Designing an antibody Fv against a KEOPS complex subunit

A surface that mixes acids, bases and hydrocarbon at close quarters is an awkward thing to bind. A charge that pairs with one residue may repel its neighbour, while a nonpolar side chain may cover a polar group and leave it without a partner. That was the problem at this site, a set of strands and an adjoining helix on a KEOPS complex subunit from Candidatus Thermoplasmatota. All structures and binding effects here were computed, and experiments might show something different.

The target sequence was: MRSAVIEIEFEERKDLDIIFRSVKPEVEKEIPKTKVSIEKIDNKMMILRIESKDTSSLRAACNSFLRWIETARSVKEVIEVEDN

The starting Fv was: VH: DVQLQESGPSLVKPSQTLSLTCSVTGDSIDDDRWSWIRKFPGNRLEYMGYVDSPKNKDYNPSLKSRISITRDTSKNQYYLDLNSVTTEDTATYYCANLSNGYWGQGTLVTVSA VL: DIVLTQSPATLSVTPGNSVSLSCRASQSISSLLHWYQQKSHESPRLLIKAASRLVSGIPSRFSGSGSGTDFTLSINSVETEDFGMYFCQQILGFHKTFGGGTKLEIK

Folding the sequences together gives this model.
């Protein structure tokens, strides 16, 4: 088994909450031979834990979740601009 | 104001199943991780496992063959089932949200013939 | 599993003095460690999140430091209400193991 822990620190609680809520459904999807969890700590940090059968699966899962986090951040920025 | 409360039997016979309920008030259990921890005589704490959703749960490997943690969001409760207990399972059992540091008061369960 | 070793097992102190409690991890856990206090017949109370983040409502005489494998909980000017058990907990992995505890008692 191979594992990775991704710690992401946020300057604003609202950014953390938006991204966490956007990524959580993807965490809850079943991924073959891969286990994922996500937690918020102290309204400032998000922890993503990934455990996979092998290094290839781990890398794929990490890349997938990092892309989802980036997508969620982009959508949040569009919403904030339109609320001006 | 979040409160957790354990309930269930205080005495269980060897080979039976220990079943406990954690009732949560003041917040919904839908989007958070809910854990069971036990404290043995001698003050050793053991993380037993968690449930986040029906498919997002994990257990301590030492308990994996005997443990089940489930939830019922309509009752705002989650549950511990520990099968085939022995006297070594005698402990104070806590439900907890470890991310936020919320703990129940604990319930002592004695396993004895 | 990640093993947390707390030392000392028992620490005797006169109220008003300061103490430090140690927690060492068997591998690097970054800053992903919590500190708890547990008094007799009470549930554990979270004091410090993520090595150094004091929980709201916890007295400022408590502080945490460290990263990697070595962590310290400090209590400046111990008060009589502070006596009890102190546990560290790692939150790096899926299985959030606990240290064996340090008993803080009156000298």
């Amino acid at each position: 088994m191979r594992s990775a822990v991704i710690e992401i620190e946020f300057e604003e609680r609202k950014d953390l909450d938006i991204i966490f809520r956007s990524v959580k459904p993807e965490v809850e999807k079943e991924i073959p031979k891969t286990k994922v969890s996500i937690e918020k700590i102290d309204n400032k940090m998000m922890i993503l834990r990934i455990e996979s059968k092998d290094t290839s699966s781990l890398r794929a899962a990490c890349n997938s979740f990092l892309r989802w986090i980036e997508t969620a951040r982009s959508v949040k920025e569009v919403i904030e601009v339109e609320d001006n | 104001d979040v409160q957790l409360q354990e309930s269930g039997p205080s005495l269980v016979k060897p080979s039976q199943t220990l079943s406990l309920t954690c009732s949560v008030t003041g917040d919904s259990i839908d989007d958070d991780r809910w854990s069971w921890i036990r404290k043995f005589p001698g003050n050793r704490l053991e993380y037993m496992g968690y449930v986040d959703s029906p498919k997002n749960k994990d257990y301590n490997p030492s308990l994996k063959s005997r443990i089940s943690i489930t939830r019922d969001t309509s009752k705002n409760q989650y549950y511990l089932d520990l099968n085939s207990v022995t006297t070594e399972d005698t402990a104070t059992y806590y439900c907890a949200n470890l991310s936020n540091g919320y703990w129940g008061q604990g319930t002592l369960v004695t396993v004895s013939a | 599993d990640i093993v947390l070793t707390q030392s000392p097992a028992t620490l005797s102190v006169t109220p008003g003095n300061s103490v430090s409690l140690s927690c060492r991890a068997s591998q690097s856990i970054s800053s992903l460690l919590h500190w708890y206090q547990q008094k007799s017949h009470e549930s554990p109370r979270l004091l410090i999140k993520a090595a150094s983040r004091l929980v709201s409502g916890i007295p400022s005489r408590f502080s945490g430091s460290g990263s990697g494998t070595d962590f310290t909980l400090s209590i400046n000017s111990v008060e009589t209400e502070d006596f009890g058990m102190y546990f560290c907990q790692q939150i790096l992995g899926f299985h959030k193991t606990f240290g064996g505890g340090t008993k803080l008692e009156i000298k």

HC and LC denote the antibody's heavy and light chains, and numbering is sequential along each chain. Each round was compared with the parent, the best design up to that point, and edits were carried forward only when they improved on it.

Round 1 combined HC D31E in CDR-H1 with LC I91V in CDR-L3. HC D31 had grazed target F20, while LC I91 lay against target I41 and hydrogen-bonded through its backbone to target R49. The pair was expected to make little difference. The glutamate found no stable partner, and the valine kept the backbone bond but lost I41, a contact that seemed dispensable here.

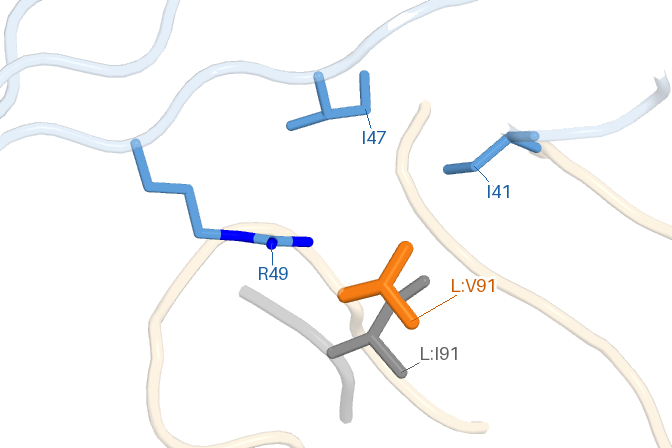
LC I91V near target I41, I47 and R49, with the old side chain gray, the new one orange and target residues blue. In every panel, a dashed line is a polar contact in that particular model; only those that persist from model to model count as bonds in the text.

Round 2 paired HC N56L in CDR-H2 with LC R53K in CDR-L2. The asparagine had skimmed target V27, E28 and V36, and the arginine formed salt bridges with target E9 and D42. Predicted binding stayed about level. The leucine settled against target K24, V27 and E28, the lysine kept only the E9 bridge, and HC R33 gained a hydrogen bond to target S37. Gains and losses may have cancelled.

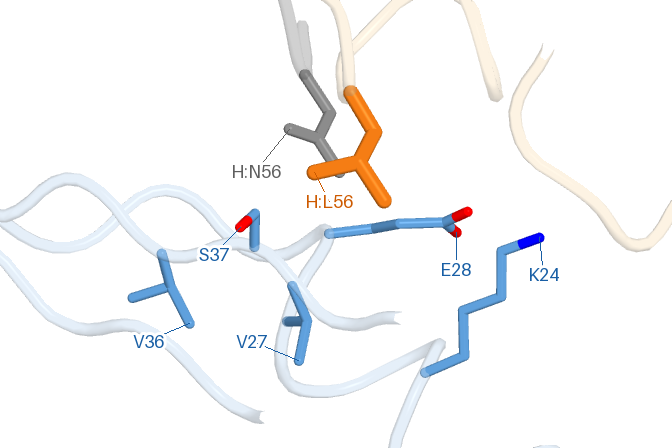
HC N56L beside target K24, V27, E28, V36 and S37.

In round 3, LC S30E replaced a CDR-L1 serine that hydrogen-bonded to target E7. This was expected neither to help nor to hurt. The glutamate rested against target E77 and I79, with its charge close to both E7 and E77. The added contact perhaps offset the repulsion.

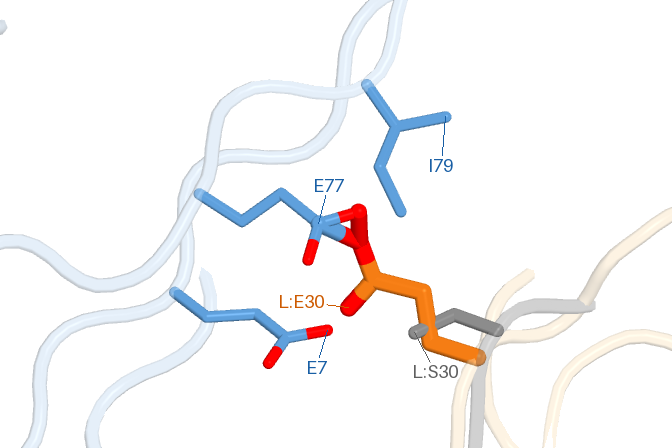
LC S30E near target E7, E77 and I79, with the old binder laid onto the new pose.

Round 4 tried LC L32Q, also in CDR-L1, where leucine lay against target E7 and I47. The edit was expected to hurt. Glutamine hydrogen-bonded to E7 but gave up I47, while LC S30 lost its own bond to E7 and LC R53 fitted less closely against target D42. A new salt bridge from HC D31 to target R21 did not compensate. The hydrocarbon of I47 was probably better served by a nonpolar neighbour.

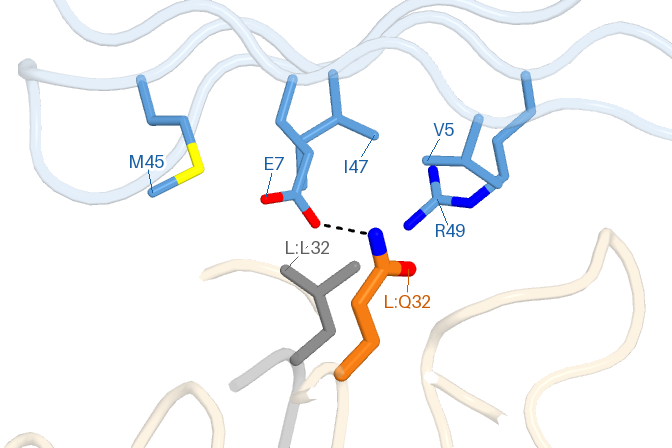
LC L32Q among target V5, E7, M45, I47 and R49.

Round 5 took HC D31E alone, lengthening the acid that brushed target F20. No real change in binding was expected. The glutamate again made no lasting contact, consistent with a position at the rim of the interface.

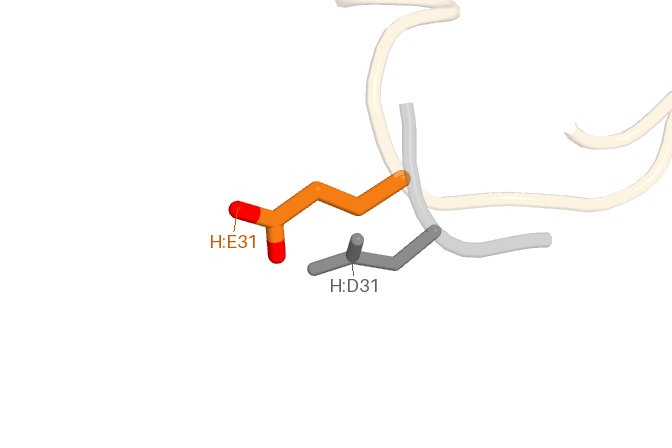
HC D31E, with no target residue close enough to be drawn.

The edit in round 6 was HC R33Q in CDR-H1. The arginine lay against target E39 and formed a salt bridge with it, but also sat near target R49. The change was expected to help, and this design became the parent. Glutamine stayed against E39 and hydrogen-bonded to the backbone of target I38. Since LC K96 already paired with E39, removing a further positive charge near R49 was probably worth more than the lost bridge.

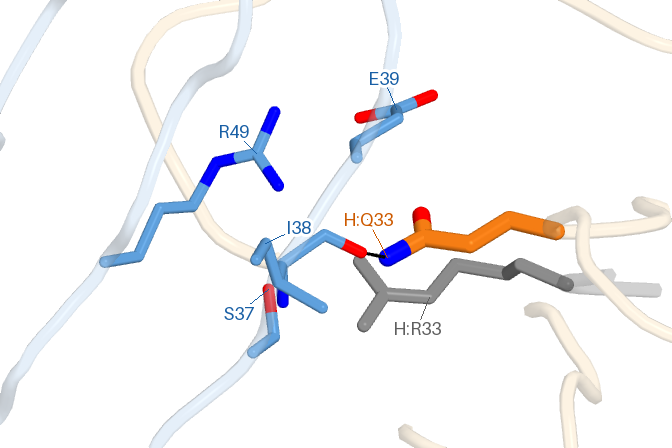
HC R33Q beside target S37, I38, E39 and R49.

Round 7 made HC Q33I, replacing the amide that touched target E39 and bonded to the I38 backbone. The modelled effect was negligible, so glutamine stayed. Isoleucine kept the E39 contact without the hydrogen bond, suggesting that the earlier gain came mainly from removing arginine.

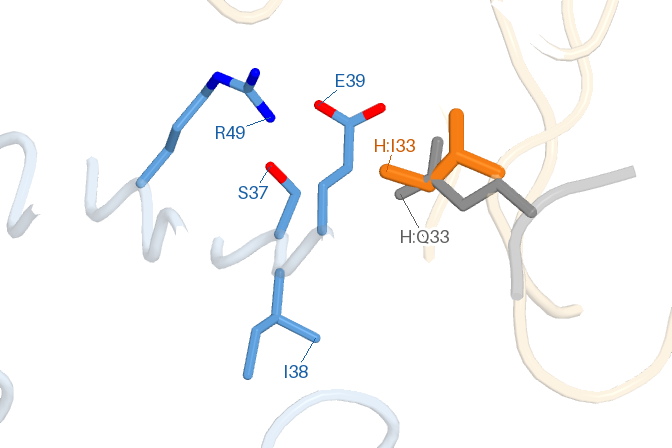
HC Q33I near target S37, I38, E39 and R49.

For round 8, HC D31L put hydrocarbon in place of an aspartate in glancing contact with target F20 and K24. It was expected to leave binding much as it was. Leucine only skirted target F20, R21 and K24, apparently burying too little to matter.

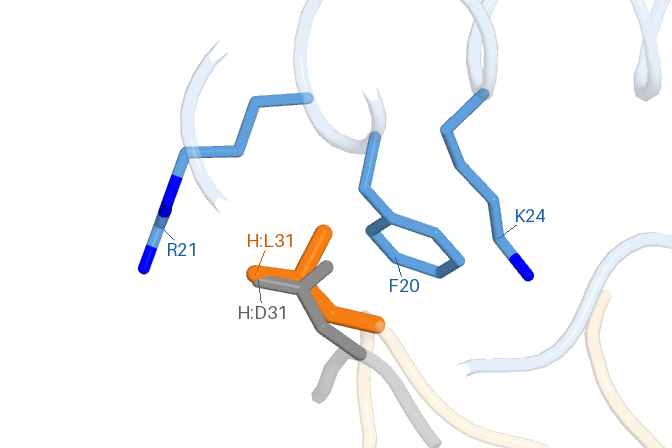
HC D31L with target F20, R21 and K24.

Round 9 changed neighbours in CDR-H2, with HC N56Y and HC K57I. The asparagine had lightly touched target V27, E28, V36 and S37, and the lysine grazed target K35. Together they were expected to hurt. Yet the tyrosine lay along target V27, E28 and K29 and hydrogen-bonded to the backbone from V27 through E30, while the isoleucine still grazed K35. These contacts did not explain the loss, and neither edit could be blamed alone.

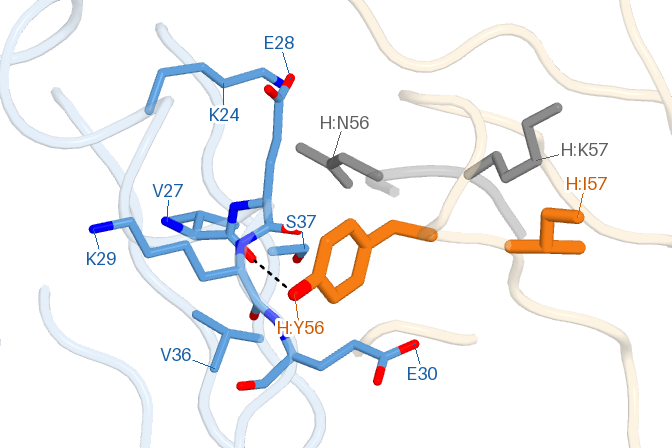
HC N56Y and K57I near target K24, V27, E28, K29, E30, V36 and S37.

HC D30E, in round 10, extended a CDR-H1 aspartate that had no persistent partner on the target. Binding was predicted to be about the same. The glutamate just reached target K24, probably too fleetingly to contribute.

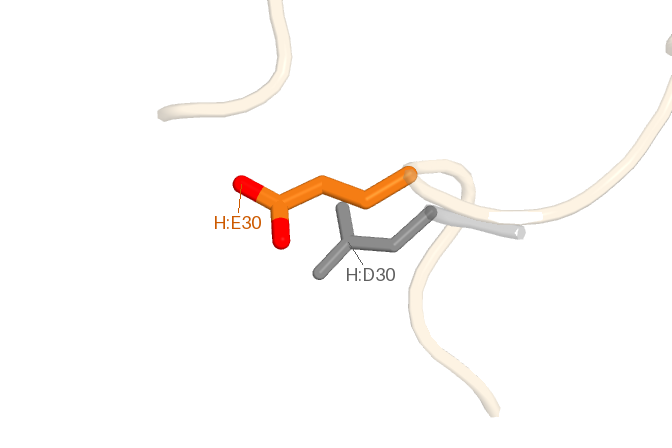
HC D30E, with no target residue near enough to appear.

Round 11 joined HC S53G in CDR-H2 to LC K96L in CDR-L3. The serine had brushed target E28, and the lysine bridged to target E39 while sitting near R49. This combination was expected to hurt binding. Glycine lost touch with the target, and leucine merely grazed R49. With HC R33 already gone, E39 was left without a salt bridge from the binder, a likely cost, although glycine may also have loosened CDR-H2.

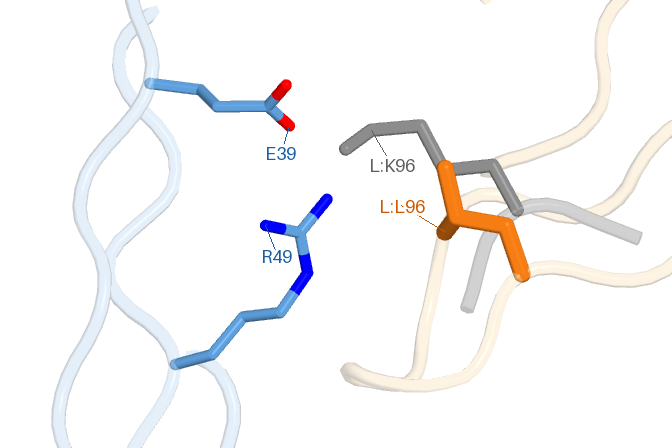
LC K96L beside target E39 and R49.

In round 12, HC Y50I replaced a CDR-H2 tyrosine that made only marginal contact with target S37. The substitution was expected to hurt. Isoleucine made no consistent contact, but so small a difference hardly explained the result. The ring may have supported the surrounding antibody loops.

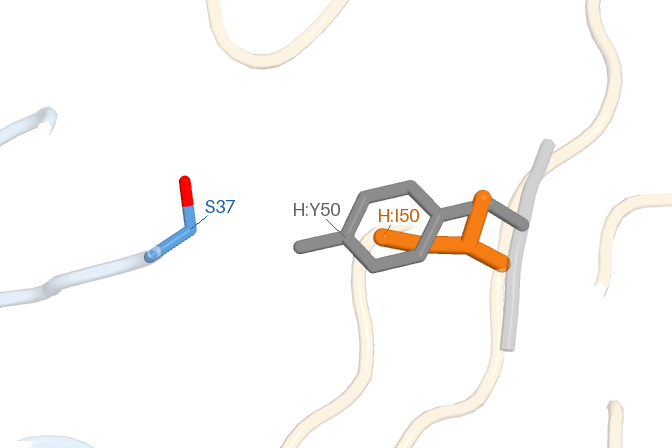
HC Y50I next to target S37.

Round 13 brought together HC D31Q and, in CDR-H2, HC D52F. D31 had skimmed target F20 and K24, while D52 formed a salt bridge with K24 close to the like charge of target E28. The pair was expected to help, and both edits entered the parent. Phenylalanine nestled among target F20, K24, V27, E28 and I38, and the glutamine leaned on K24. Nearby, HC Q33 gained a hydrogen bond to target S37, HC N56 gained one to the V27 backbone, and HC S53 closed against E28. Covering this patch while removing an acid beside E28 was a plausible explanation, though the edits were not tested separately.

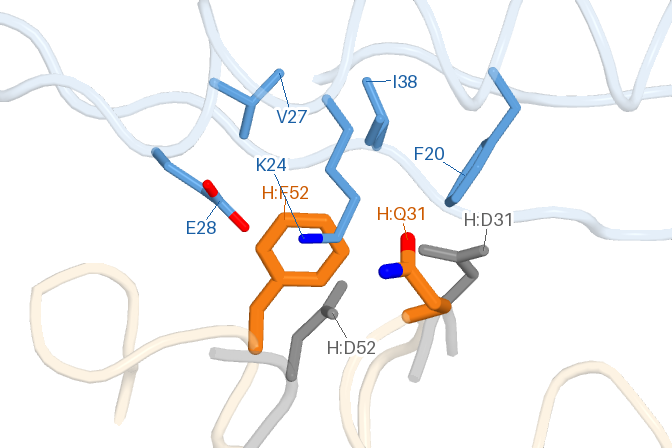
HC D52F and D31Q with target F20, K24, V27, E28 and I38.

Round 14 coupled HC F52G with LC L32Y. The phenylalanine had covered target F20, K24, V27, E28 and I38, and the leucine touched target E7. These edits were expected to hurt severely. Glycine retained only a trace of contact with K24, HC N56 lost its bonds to the target backbone, and HC R71 came near the like charge of K24. Tyrosine lay against E7 and I47 and hydrogen-bonded to E7, while LC S30 lost that bond. New polar contacts from HC S53 and K55 did not make up the deficit. Uncovering the helix patch seemed the likelier cause, but the tyrosine could have contributed.

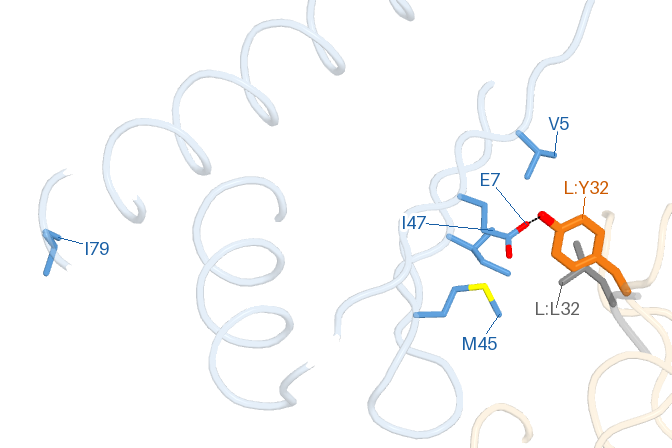
LC L32Y among target V5, E7, M45, I47 and I79.

Round 15 introduced HC N56G and, in CDR-H3, HC S99G. The asparagine had hydrogen-bonded to the backbone of target V27 and V36, and the serine rested on target K40. Little net effect was expected. G56 lost contact, but G99 bonded through its backbone to target E39 and D42, and HC Q31 and D32 engaged K40. A closer approach there may have balanced the loss in CDR-H2.

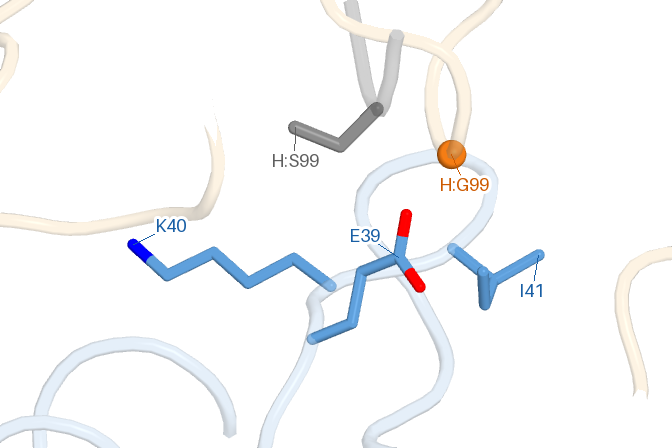
HC S99G alongside target E39, K40 and I41.

In round 16, HC F52L accompanied LC S30T. The ring spanned target F20, K24, V27, E28 and I38, while the serine hydrogen-bonded to target E7 and E77 and touched I79. The result was expected to hurt binding. Leucine held only K24, and threonine only the E7 bond. HC R71 again approached K24, and HC S99 gained a bond to the target K40 backbone. As in round 14, a smaller residue at HC 52 apparently left the patch underfilled, though the threonine's share was unknown.

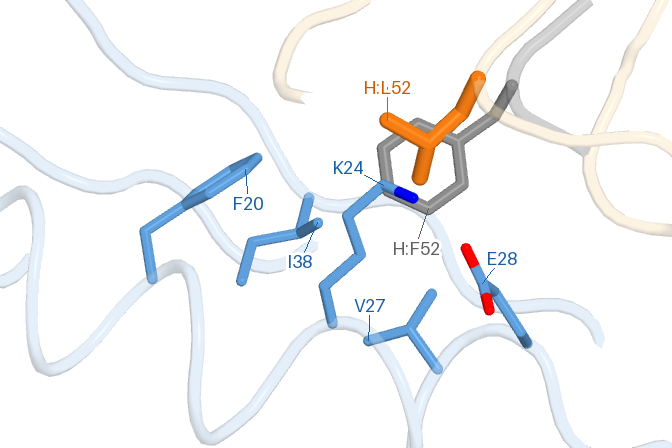
HC F52L facing target F20, K24, V27, E28 and I38.

Round 17 made LC L92Y and LC H95N in CDR-L3. The leucine had lain against target V5 and I79, with its backbone bonded to target R49, and the histidine had no regular target contact. Jointly they were expected to help, giving a new parent. Tyrosine kept V5 and the R49 bond but not I79, and asparagine remained clear of the target. The contacts offered no explanation for the gain, which could have come from either edit, perhaps through loop shape.

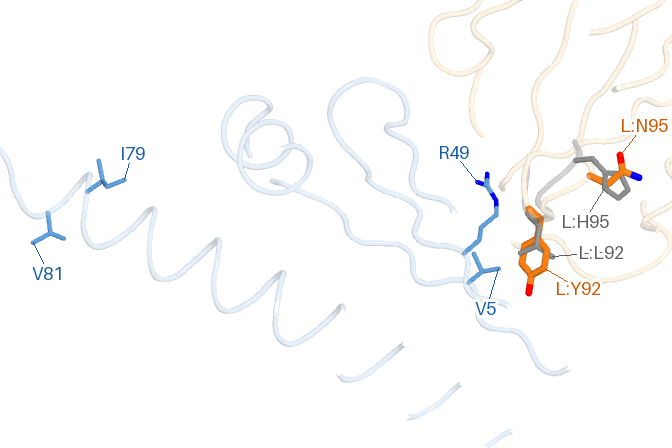
LC L92Y and H95N near target V5, R49, I79 and V81.

Round 18 combined HC Q31D with HC K55R in CDR-H2. In this parent the glutamine only brushed target F20 and K24, and the lysine lay against target E30. The edits were expected to be roughly neutral. Aspartate formed a salt bridge with K24 and arginine stayed on E30, while HC S53 lost a hydrogen bond to the target E28 backbone. That D31 could return without evident cost pointed to F52 as the main contributor in round 13.

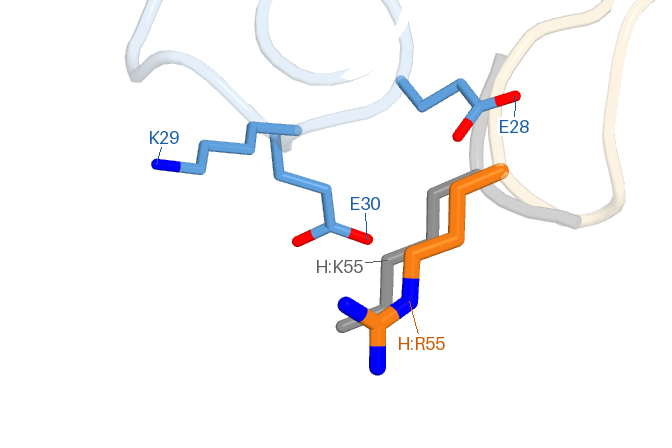
HC K55R beside target E28, K29 and E30.

The best design was the one from round 17, carrying HC D31Q, R33Q and D52F with LC L92Y and H95N. It was predicted to bind far better than the starting Fv, and its interface was modelled with confidence.

Its sequence was: VH: DVQLQESGPSLVKPSQTLSLTCSVTGDSIDQDQWSWIRKFPGNRLEYMGYVFSPKNKDYNPSLKSRISITRDTSKNQYYLDLNSVTTEDTATYYCANLSNGYWGQGTLVTVSA VL: DIVLTQSPATLSVTPGNSVSLSCRASQSISSLLHWYQQKSHESPRLLIKAASRLVSGIPSRFSGSGSGTDFTLSINSVETEDFGMYFCQQIYGFNKTFGGGTKLEIK

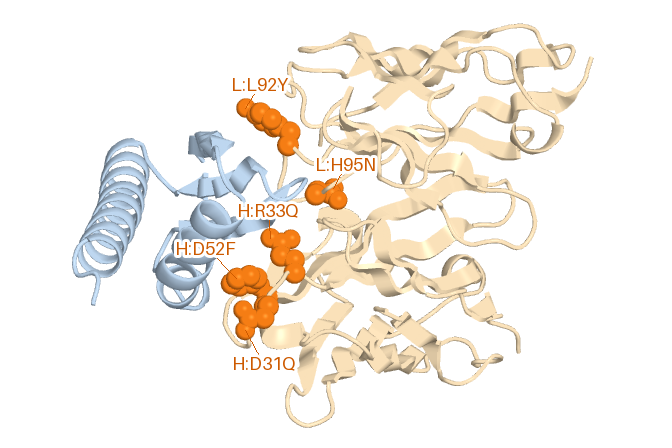
The whole final complex, with the target pale blue, the binder pale orange and side chains that differ from the start shown as orange spheres.

For this target, the predictions favored an aromatic ring at HC 52, covering the patch formed by target F20, K24, V27, E28 and I38, and an uncharged residue, glutamine or isoleucine, at HC 33 beside target E39. They supported keeping leucine at LC 32 against target I47, tyrosine at HC 50 and, less certainly, lysine at LC 96 as the partner of E39. LC Y92 and N95 were favored as a pair. The modelled interface also rested on CDR-L3 backbone bonds to target R49, LC F94 across the strands, and salt bridges from HC D58 to target K35 and LC R53 to target E9 and D42, although none of these was tested alone.

The predictions argued against arginine at HC 33, glutamine at LC 32, smaller residues at HC 52, and HC Y56 combined with I57, while HC 30 and 31 tolerated the substitutions tried. Overall they favored covering the target's nonpolar patches and placing charges with regard to their neighbours, since extra hydrogen bonds and salt bridges did not reliably help.